Minibinder variants against a Bacteroidota M23 peptidase

The target was an M23 peptidase from Bacteroidota. Its binding site comprised a largely hydrophobic strand surface, neighboring loops with charged residues, and a leucine-rich helix near the N terminus.

Target sequence: MRSIPFLLIYLLFSCVNAQQEEKSAVKESPVITEDSTSVVPPEYLANHFDYPIGKPDGKGYFNAQKFGKNNHLGDDWNGLGGGDSDLGDPIYAIASGYVTFARDHNPSWGNIIRIVHFLPDSSQVESLYAHCNEILVSKNQWVSAGDKIGTIGNAHGNYKAHLHLELRDEIGLPVGKGYDSNTEGYIDPTAFIDSHRTTNYIEFE

Starting binder sequence: MSANGDLGGEQNQQVRRALLRLRLRRYLRQQRRANGDDSDSEESIAENERIIDRILETPEDYDELDEFLDSQ

Predicted starting complex, target first:
């Protein structure tokens, strides 16, 4: 059984001691303005968002349980064919971003993909794609909007096949329970996608 | 030619550092709240940023940091 790394614990303890020294010293006001988009290759900025299934625009799918319905923290996308007809169907990245998690989480969640999206305004959102049959990407990989990242699954047979999609505006939240009346750190994925489509990229006809 | 899509381990390390900073901000703020400490003042935020800078000086720890933060 290996505990938390000693170096991490030591650094956290040393930082507490540094806080004491900082209280004694003339305080300099550090500017904490690191722009996370400055480290993002320009081709991977999330400047538009699209649906995770059904090209174009979610064609052939419906949102069987929308964000906020019954305290649901995401969208449940199902194929119009019903049942398990969408098992193995492609899942697409909703925007360009960086994969931070791509593995089986537990029996109820199954295979999960998590992607952090860096917006041009220096904000971030994180998408989470659950119950995948296959994972086609790896942690620490860049993806482009619309890339196939996985396939729709059924969480090892625990559910009818569907995609559970969450979108979070607080990066690195726990996977959670998928349901909560407290939605802090979560946003409506469909509403967000619809307001960040290519319409902001192409405003004229 | 090379099919290497990884143009820079250093560039990926920079983005990993930025993401770890965001996650550590959340973690340290929650630790202050759990201890009943001030978590939202400019001084507390700046102090946490200095702690994070120290933690992130050692890139060889990033995998263990990821696993630690994933468990939180």
């Amino acid at each position: 059984m290996r505990s938390i790394p000693f170096l991490l614990i030591y650094l956290l303890f040393s930082c507490v001691n540094a806080q004491q020294e900082e209280k004694s010293a003339v305080k300099e006001s550090p500017v904490i303005t690191e722009d996370s988009t400055s480290v993002v290759p320009p081709e991977y900025l999330a400047n538009h968002f699209d649906y995770p299934i059904g090209k174009p625009d979610g064609k052939g799918y419906f949102n069987a349980q929308k964000f906020g319905k019954n305290n649901h923290l995401g969208d449940d996308w199902n194929g119009l064919g019903g049942g398990d007809s969408d098992l193995g169907d492609p899942i697409y990245a909703i925007a360009s971003g960086y994969v931070t998690f791509a593995r089986d989480h537990n029996p109820s969640w199954g295979n999960i993909i998590r992607i952090v999206h860096f917006l041009p305004d220096s904000s971030q959102v994180e998408s989470l794609y659950a119950h995948c049959n296959e994972i086609l990407v790896s942690k620490n990989q860049w993806v482009s909007a619309g890339d196939k990242i996985g396939t729709i699954g059924n969480a090892h047979g625990n559910y009818k096949a569907h995609l559970h999609l969450e979108l979070r505006d607080e990066i690195g939240l726990p996977v959670g329970k998928g349901y909560d009346s407290n939605t802090e750190g979560y946003i409506d994925p469909t509403a967000f996608i619809d307001s960040h489509r290519t319409t902001n990229y192409i405003e004229f006809e | 030619m090379s099919a290497n899509g990884d143009l820079g381990g250093e560039q990926n390390q920079q983005v990993r550092r930025a993401l770890l900073r965001l996650r550590l901000r959340r973690y340290l703020r929650q630790q202050r709240r759990a201890n009943g400490d001030d978590s939202d003042s400019e001084e507390s935020i700046a102090e946490n940023e200095r702690i994070i800078d120290r933690i992130l000086e050692t890139p060889e720890d990033y995998d263990e940091l990821d696993e630690f933060l994933d468990s939180q």

The 72-residue binder laid helix 1 across the strands, while helices 2 and 3 met the target's N-terminal helix. All structures and outcomes were computed, and none was measured. Each variant was made from and compared with the template, the best binder up to that point.

After p.Leu19Phe and p.Arg32Lys, the binder was predicted to bind far more loosely. In helix 1, Leu19 had rested against target Tyr98, Val116 and Phe118, whereas Arg32 had no stable partner. The variant could not be placed reliably on the target. A rigid phenyl ring may have been too bulky for that patch, although neither change was tested alone.

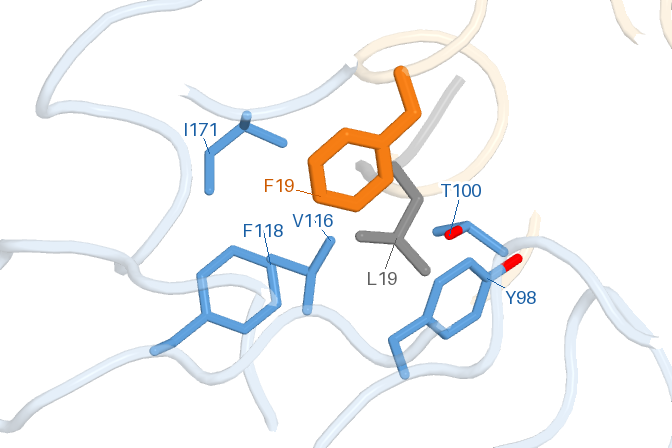
Binder p.Leu19Phe, with the old side chain in gray, the new one in orange, and target residues including Tyr98, Val116 and Phe118 in blue. Only one of the repeated predictions is pictured each time, with dashes for its possible hydrogen bonds; the text counts only contacts that most of the models share.

When introduced into helix 3, p.Glu67Arg and p.Asp70Arg severely impaired predicted binding. Asp70 had formed salt bridges with target Arg103 and Lys139, while Glu67 had made no lasting contact. No dependable binding arrangement emerged, plausibly because the new arginines were repelled by this basic patch.

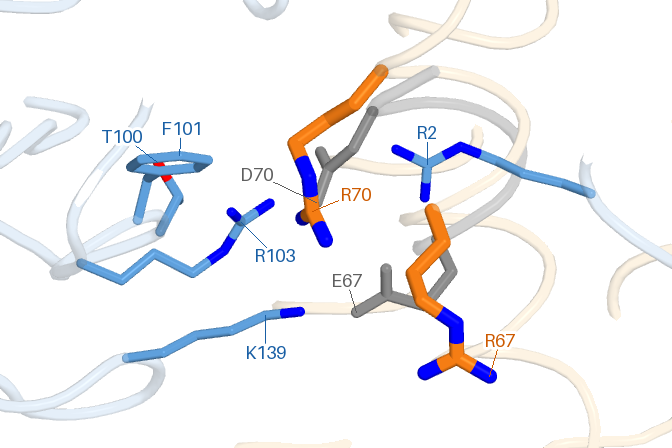
Binder p.Glu67Arg and p.Asp70Arg with target Phe101, Arg103 and Lys139.

The p.Arg16Leu and p.Ile55Ala substitutions reduced computed affinity. In helix 1, Leu16 lost the arginine's contact with target Tyr98. In helix 2, Ile55 had lain against target Leu8 and Leu11, but the smaller alanine only grazed target Leu12. The binder shifted and its Leu7 met target Pro41, apparently too little to offset the lost packing.

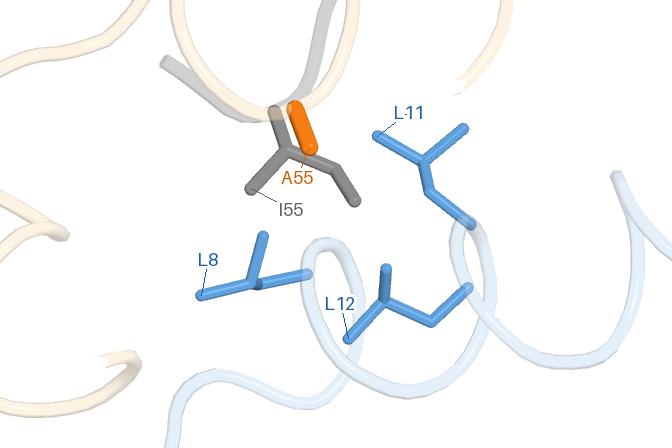
Binder p.Ile55Ala with target Leu8, Leu11 and Leu12.

Introducing p.Arg26Asp lowered predicted binding. Arg26, in helix 1, had lain along target Glu170 and Leu173, forming a salt bridge with the glutamate. Aspartate put a negative charge beside that same acid and the binder moved, suggesting that repulsion had replaced attraction.

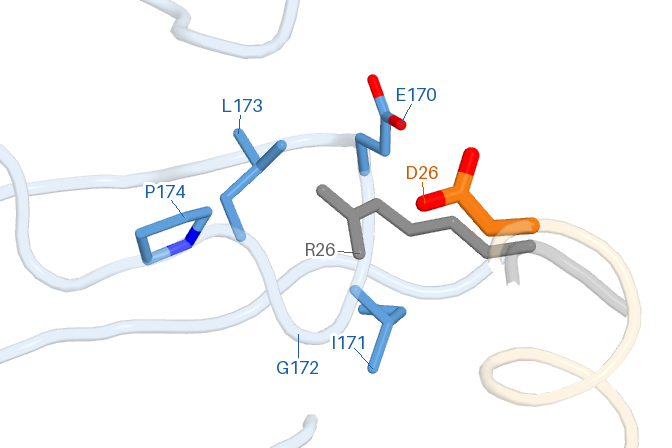
Binder p.Arg26Asp with the target loop from Glu170 to Pro174.

After p.Arg21Tyr and p.Asp61Gln, the binder was expected to bind more tightly, and this variant became the template. Position 21 in helix 1 had no consistent partner before or after, and Gln61 in helix 3 gained only a glancing contact with target Pro5. The binder repositioned, but the contacts did not explain the gain.

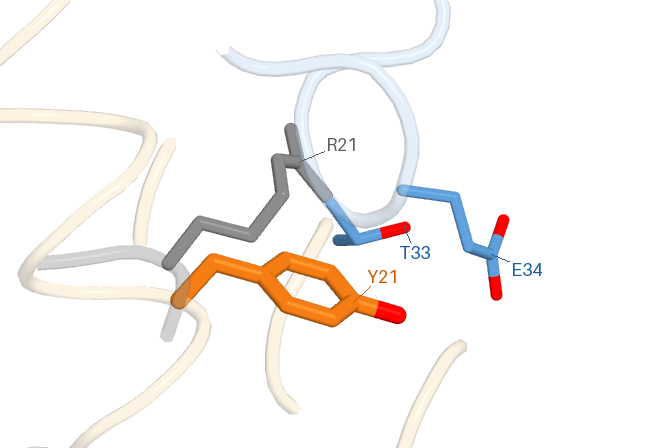
Binder p.Arg21Tyr with target Thr33 and Glu34.

When introduced into this template, p.Asn48Val and p.Gln61Phe impaired modelled binding. Position 48 in helix 2 remained without a stable partner, and Phe61 lost the glutamine's faint contact with target Pro5. Both changes added hydrophobic surface that the target did not engage, though the cause of the decline was unclear.

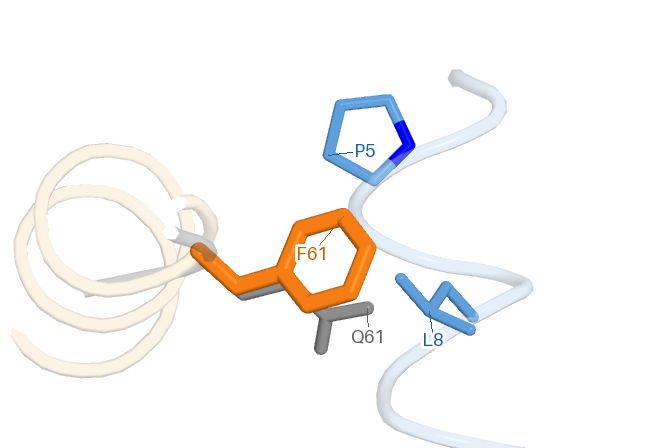
Binder p.Gln61Phe with target Pro5 and Leu8.

The p.Asn12Val and p.Arg50Tyr substitutions greatly reduced predicted affinity. Asn12 in helix 1 had hydrogen-bonded to target Trp142; valine, which has no polar side-chain group, merely brushed target Tyr98. Position 50 in helix 2 had no persistent contact in either template or variant. The binder shifted, and its Gln11, Arg16 and Asp66 lost their packing against target Pro41, Tyr98 and Lys139, respectively. The hydrogen bond may have helped hold helix 1 in place.

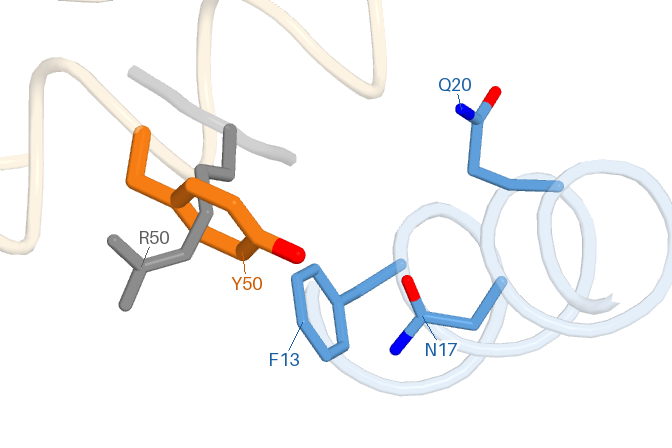
Binder p.Arg50Tyr with target Phe13, Asn17 and Gln20.

Introducing p.Leu19Ile raised computed binding, and the change was carried forward. Isoleucine kept the contacts with target Tyr98, Val116 and Phe118 and also reached Thr100. Binder Leu22 settled against target Gln124, although binder Arg26 lost its salt bridge to target Glu170. Because leucine and isoleucine are the same size, the benefit probably came from a branching pattern that better fitted the strands.

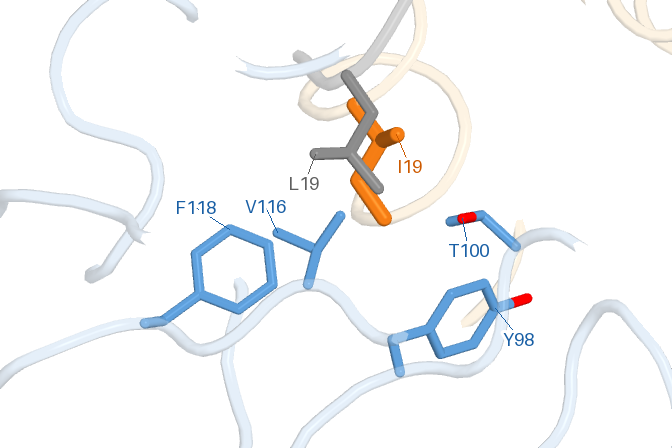
Binder p.Leu19Ile with target Tyr98, Thr100, Val116 and Phe118.

After p.Leu7Tyr and p.Glu64Gly, predicted binding was much looser. Leu7, in a binder loop, had nestled against target Pro41, Tyr44 and Trp142. Tyrosine gave up the tryptophan contact and hydrogen-bonded to target Glu43. Gly64 lost the glutamate's light contacts with target Ser3, Ile4 and Pro5. Lost packing or glycine's destabilizing effect on helix 3 could have outweighed both the new bond and a restored salt bridge from binder Arg26 to target Glu170.

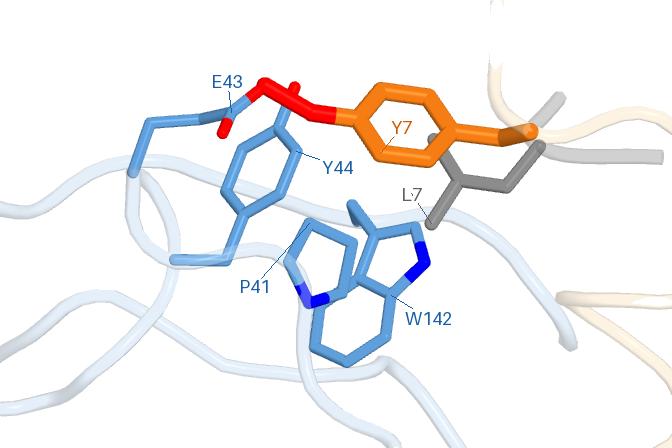
Binder p.Leu7Tyr with target Pro41, Glu43, Tyr44 and Trp142.

When introduced into helix 1, p.Tyr21Arg and p.Gln31Leu had essentially no effect on predicted binding and were not kept. Arg21 lost the tyrosine's marginal contacts with target Thr33 and Glu34, and position 31 stayed unengaged. Tyr21 therefore seemed dispensable in this template.

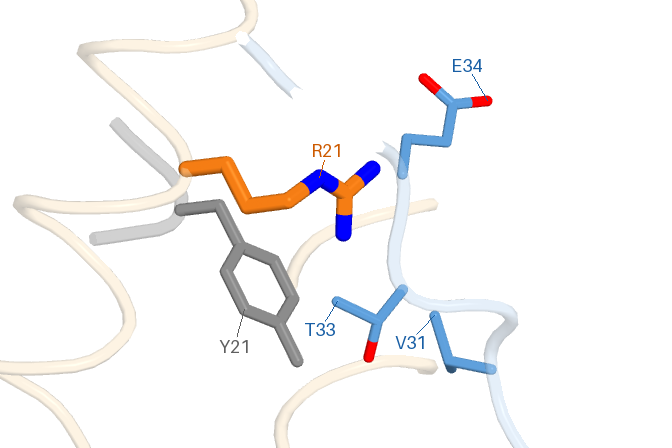
Binder p.Tyr21Arg with target Val31, Thr33 and Glu34.

The p.Gln31Leu and p.Arg54Glu substitutions were about neutral for computed affinity, so the template stood. Leu31 again found no partner, and Glu54 in helix 2 lost only a slight contact with target Leu7. As the binder shifted, its Gln11 hydrogen-bonded to the backbone of target Val39 and its Tyr21 leaned on target Thr33, without net benefit.

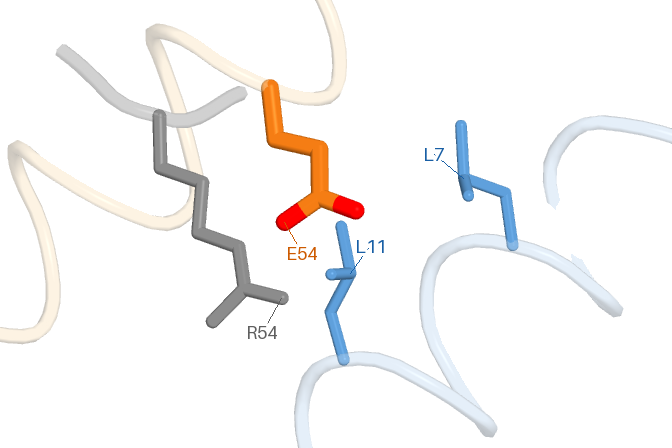
Binder p.Arg54Glu with target Leu7 and Leu11.

Introducing p.Ile55Leu left predicted binding intact, and the template was retained. The binder moved, and the side chain traded target Leu11 for neighboring Leu12. This hydrophobic target helix seemed to accept either shape.

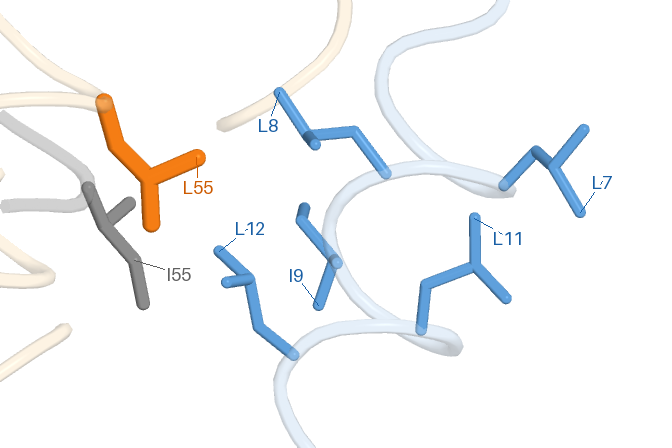
Binder p.Ile55Leu with target residues including Leu8, Leu11 and Leu12.

After p.Asn12His and p.Arg26Tyr, the binder was predicted to bind more tightly, and both changes entered the template. His12 exchanged the hydrogen bond to target Trp142 for one to target Tyr98, against which it also rested. Arg26 had been lying against target Leu173, whereas Tyr26 spread over target Glu170, Gly172, Leu173 and Pro174. Binder Arg23 also reached target Gly172. Either ring could have helped by covering more of the target.

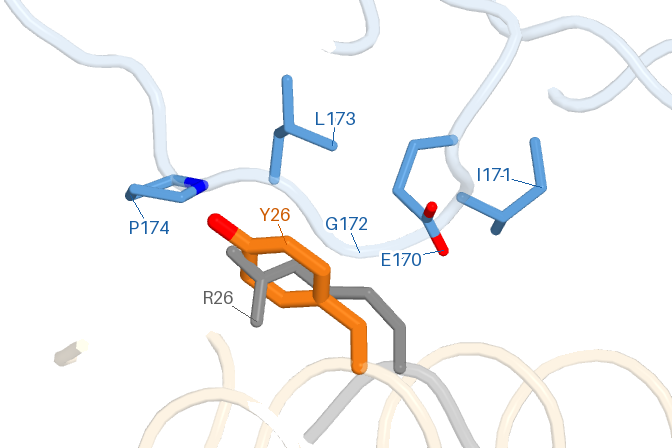
Binder p.Arg26Tyr with the target loop from Glu170 to Pro174.

When introduced into this binder, p.Glu47Gln and p.Leu65Gln made little difference to modelled binding and were not adopted. With the binder repositioned, Gln47 in helix 2 sat more closely against target Gln19, while Gln65 in helix 3 kept only a trace of the leucine's contact with target Leu8. The gain and loss may have cancelled.

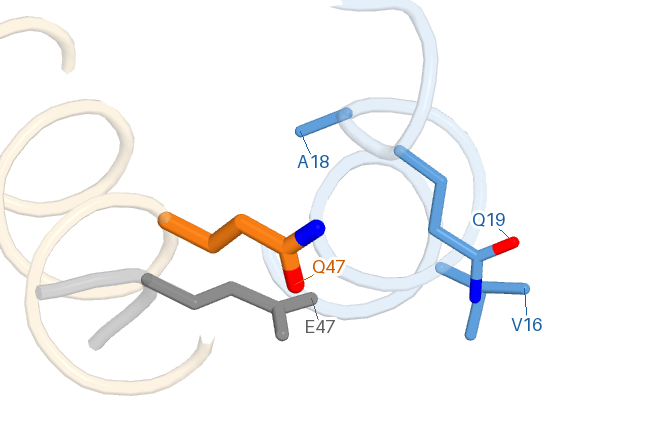
Binder p.Glu47Gln with target Val16, Ala18 and Gln19.

The p.Leu22Gln and p.Tyr26Arg substitutions reduced expected affinity. In helix 1, the now polar residue 22 left target Gln124 and Ile171 for Ile32. Arg26 reached target Glu170 and Leu173 but not Gly172 or Pro174. The binder shifted, and its Arg29, Arg33 and Asp70 lost salt bridges to target Glu170, Glu184 and Lys139, respectively. Poorer coverage of the loop probably contributed.

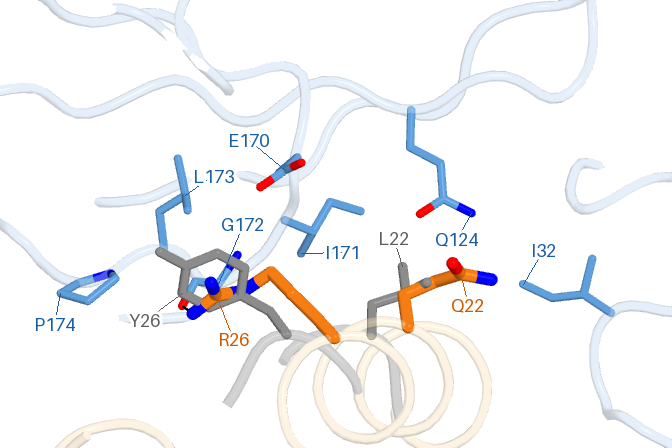
Binder p.Leu22Gln and p.Tyr26Arg with target Ile32, Gln124 and Glu170 to Pro174.

Introducing p.Val15Met and p.Tyr26Leu lowered predicted binding. Met15 in helix 1 kept valine's contacts with target Tyr98, Phe118 and Trp142 and added Val39 and Val40, but Leu26 held only target Gly172 and Leu173. The binder moved, taking its Arg23 off target Gly172 and close to the likewise positive target Lys139. The longer methionine may have displaced the helix, or the tyrosine ring may have been missed.

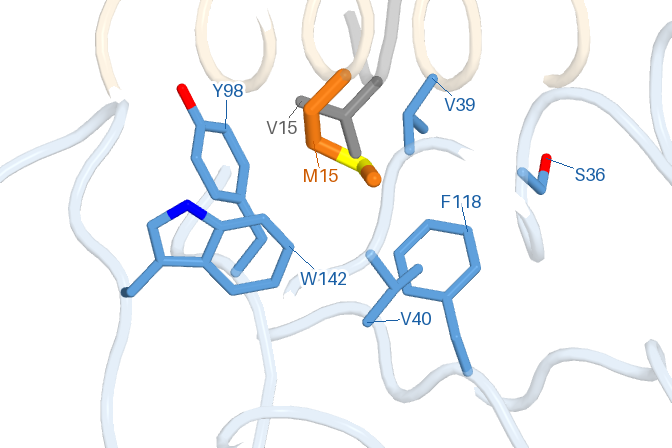
Binder p.Val15Met with target Val39, Val40, Tyr98, Phe118 and Trp142.

After p.Arg23His and p.Tyr26Val, the binder was expected to bind more loosely. His23 stayed against target Gly172 and hydrogen-bonded to its backbone, but the short Val26 reached only target Glu170 and Leu173. In the shifted complex, binder Arg16 lost its packing against target Tyr98 and Asn140, and binder Asp70 lost its salt bridge to target Arg103. Reduced loop coverage was again a plausible cause.

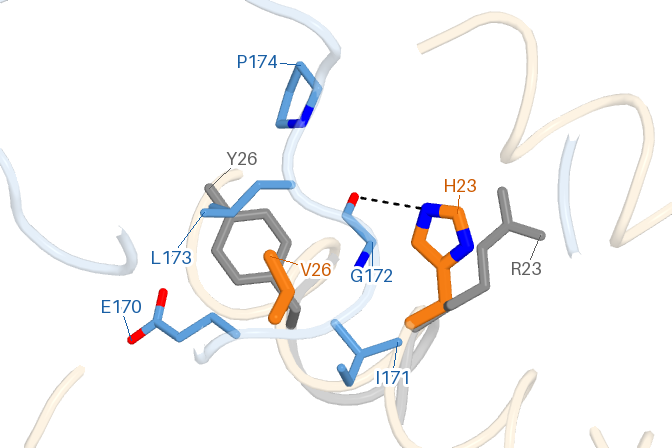
Binder p.Arg23His and p.Tyr26Val with the target loop from Glu170 to Pro174.

When introduced into helix 3, p.Glu64Gln and p.Asp70Ala had no clear effect on predicted binding and were not kept. Position 64 swapped a faint contact with target Pro5 for one with target Leu7. Ala70 stayed against target Phe101 but lost the salt bridges to target Arg103 and Lys139. Binder Glu67 picked up that lysine, which may have compensated.

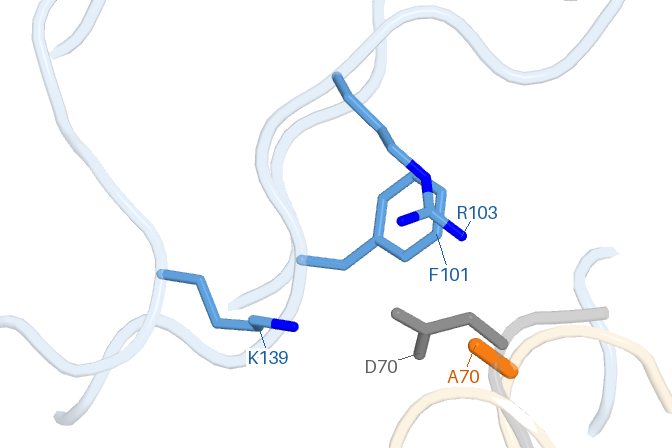
Binder p.Asp70Ala with target Phe101, Arg103 and Lys139.

The best design carried p.Asn12His, p.Leu19Ile, p.Arg21Tyr, p.Arg26Tyr and p.Asp61Gln. It ranked far above the starting binder, and its interface was predicted with confidence.

Final binder sequence: MSANGDLGGEQHQQVRRAILYLRLRYYLRQQRRANGDDSDSEESIAENERIIDRILETPEQYDELDEFLDSQ

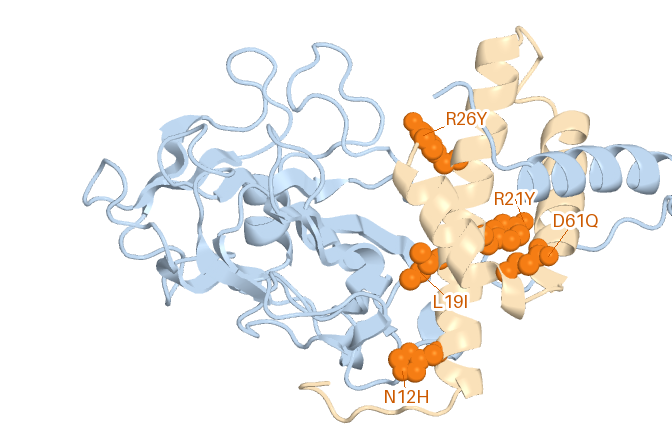
The whole final complex, with the target in pale blue, the binder in pale orange, and side chains that differ from the start as orange spheres.

Overall, the predictions favored an interface carried by binder helix 1. Compact hydrophobic residues at positions 15 and 19 suited the strands around target Tyr98 and Phe118, and Ile19 was the only improvement traced to a single change. Position 12 appeared to need a hydrogen-bonding side chain, and binder Arg16 contacted target Tyr98 and Asn140. Binder Leu22 and a broad aromatic Tyr26 covered the target loop from Glu170 to Pro174, with binder Arg29 and Arg33 pairing with target acids. Every variant that replaced Tyr26 ranked lower, although each carried a second change.

Elsewhere, the favored design set hydrophobic Ile51, Leu65 and Phe68 against the target's N-terminal region, though Leu65 seemed replaceable. An acid at binder position 67 or 70 suited target Arg103 and Lys139. The predictions argued directly against aspartate at position 26. Less certainly, because the changes came in pairs, they disfavored phenylalanine at 19, valine at 12, arginines at 67 and 70, and tyrosine at 7 combined with glycine at 64.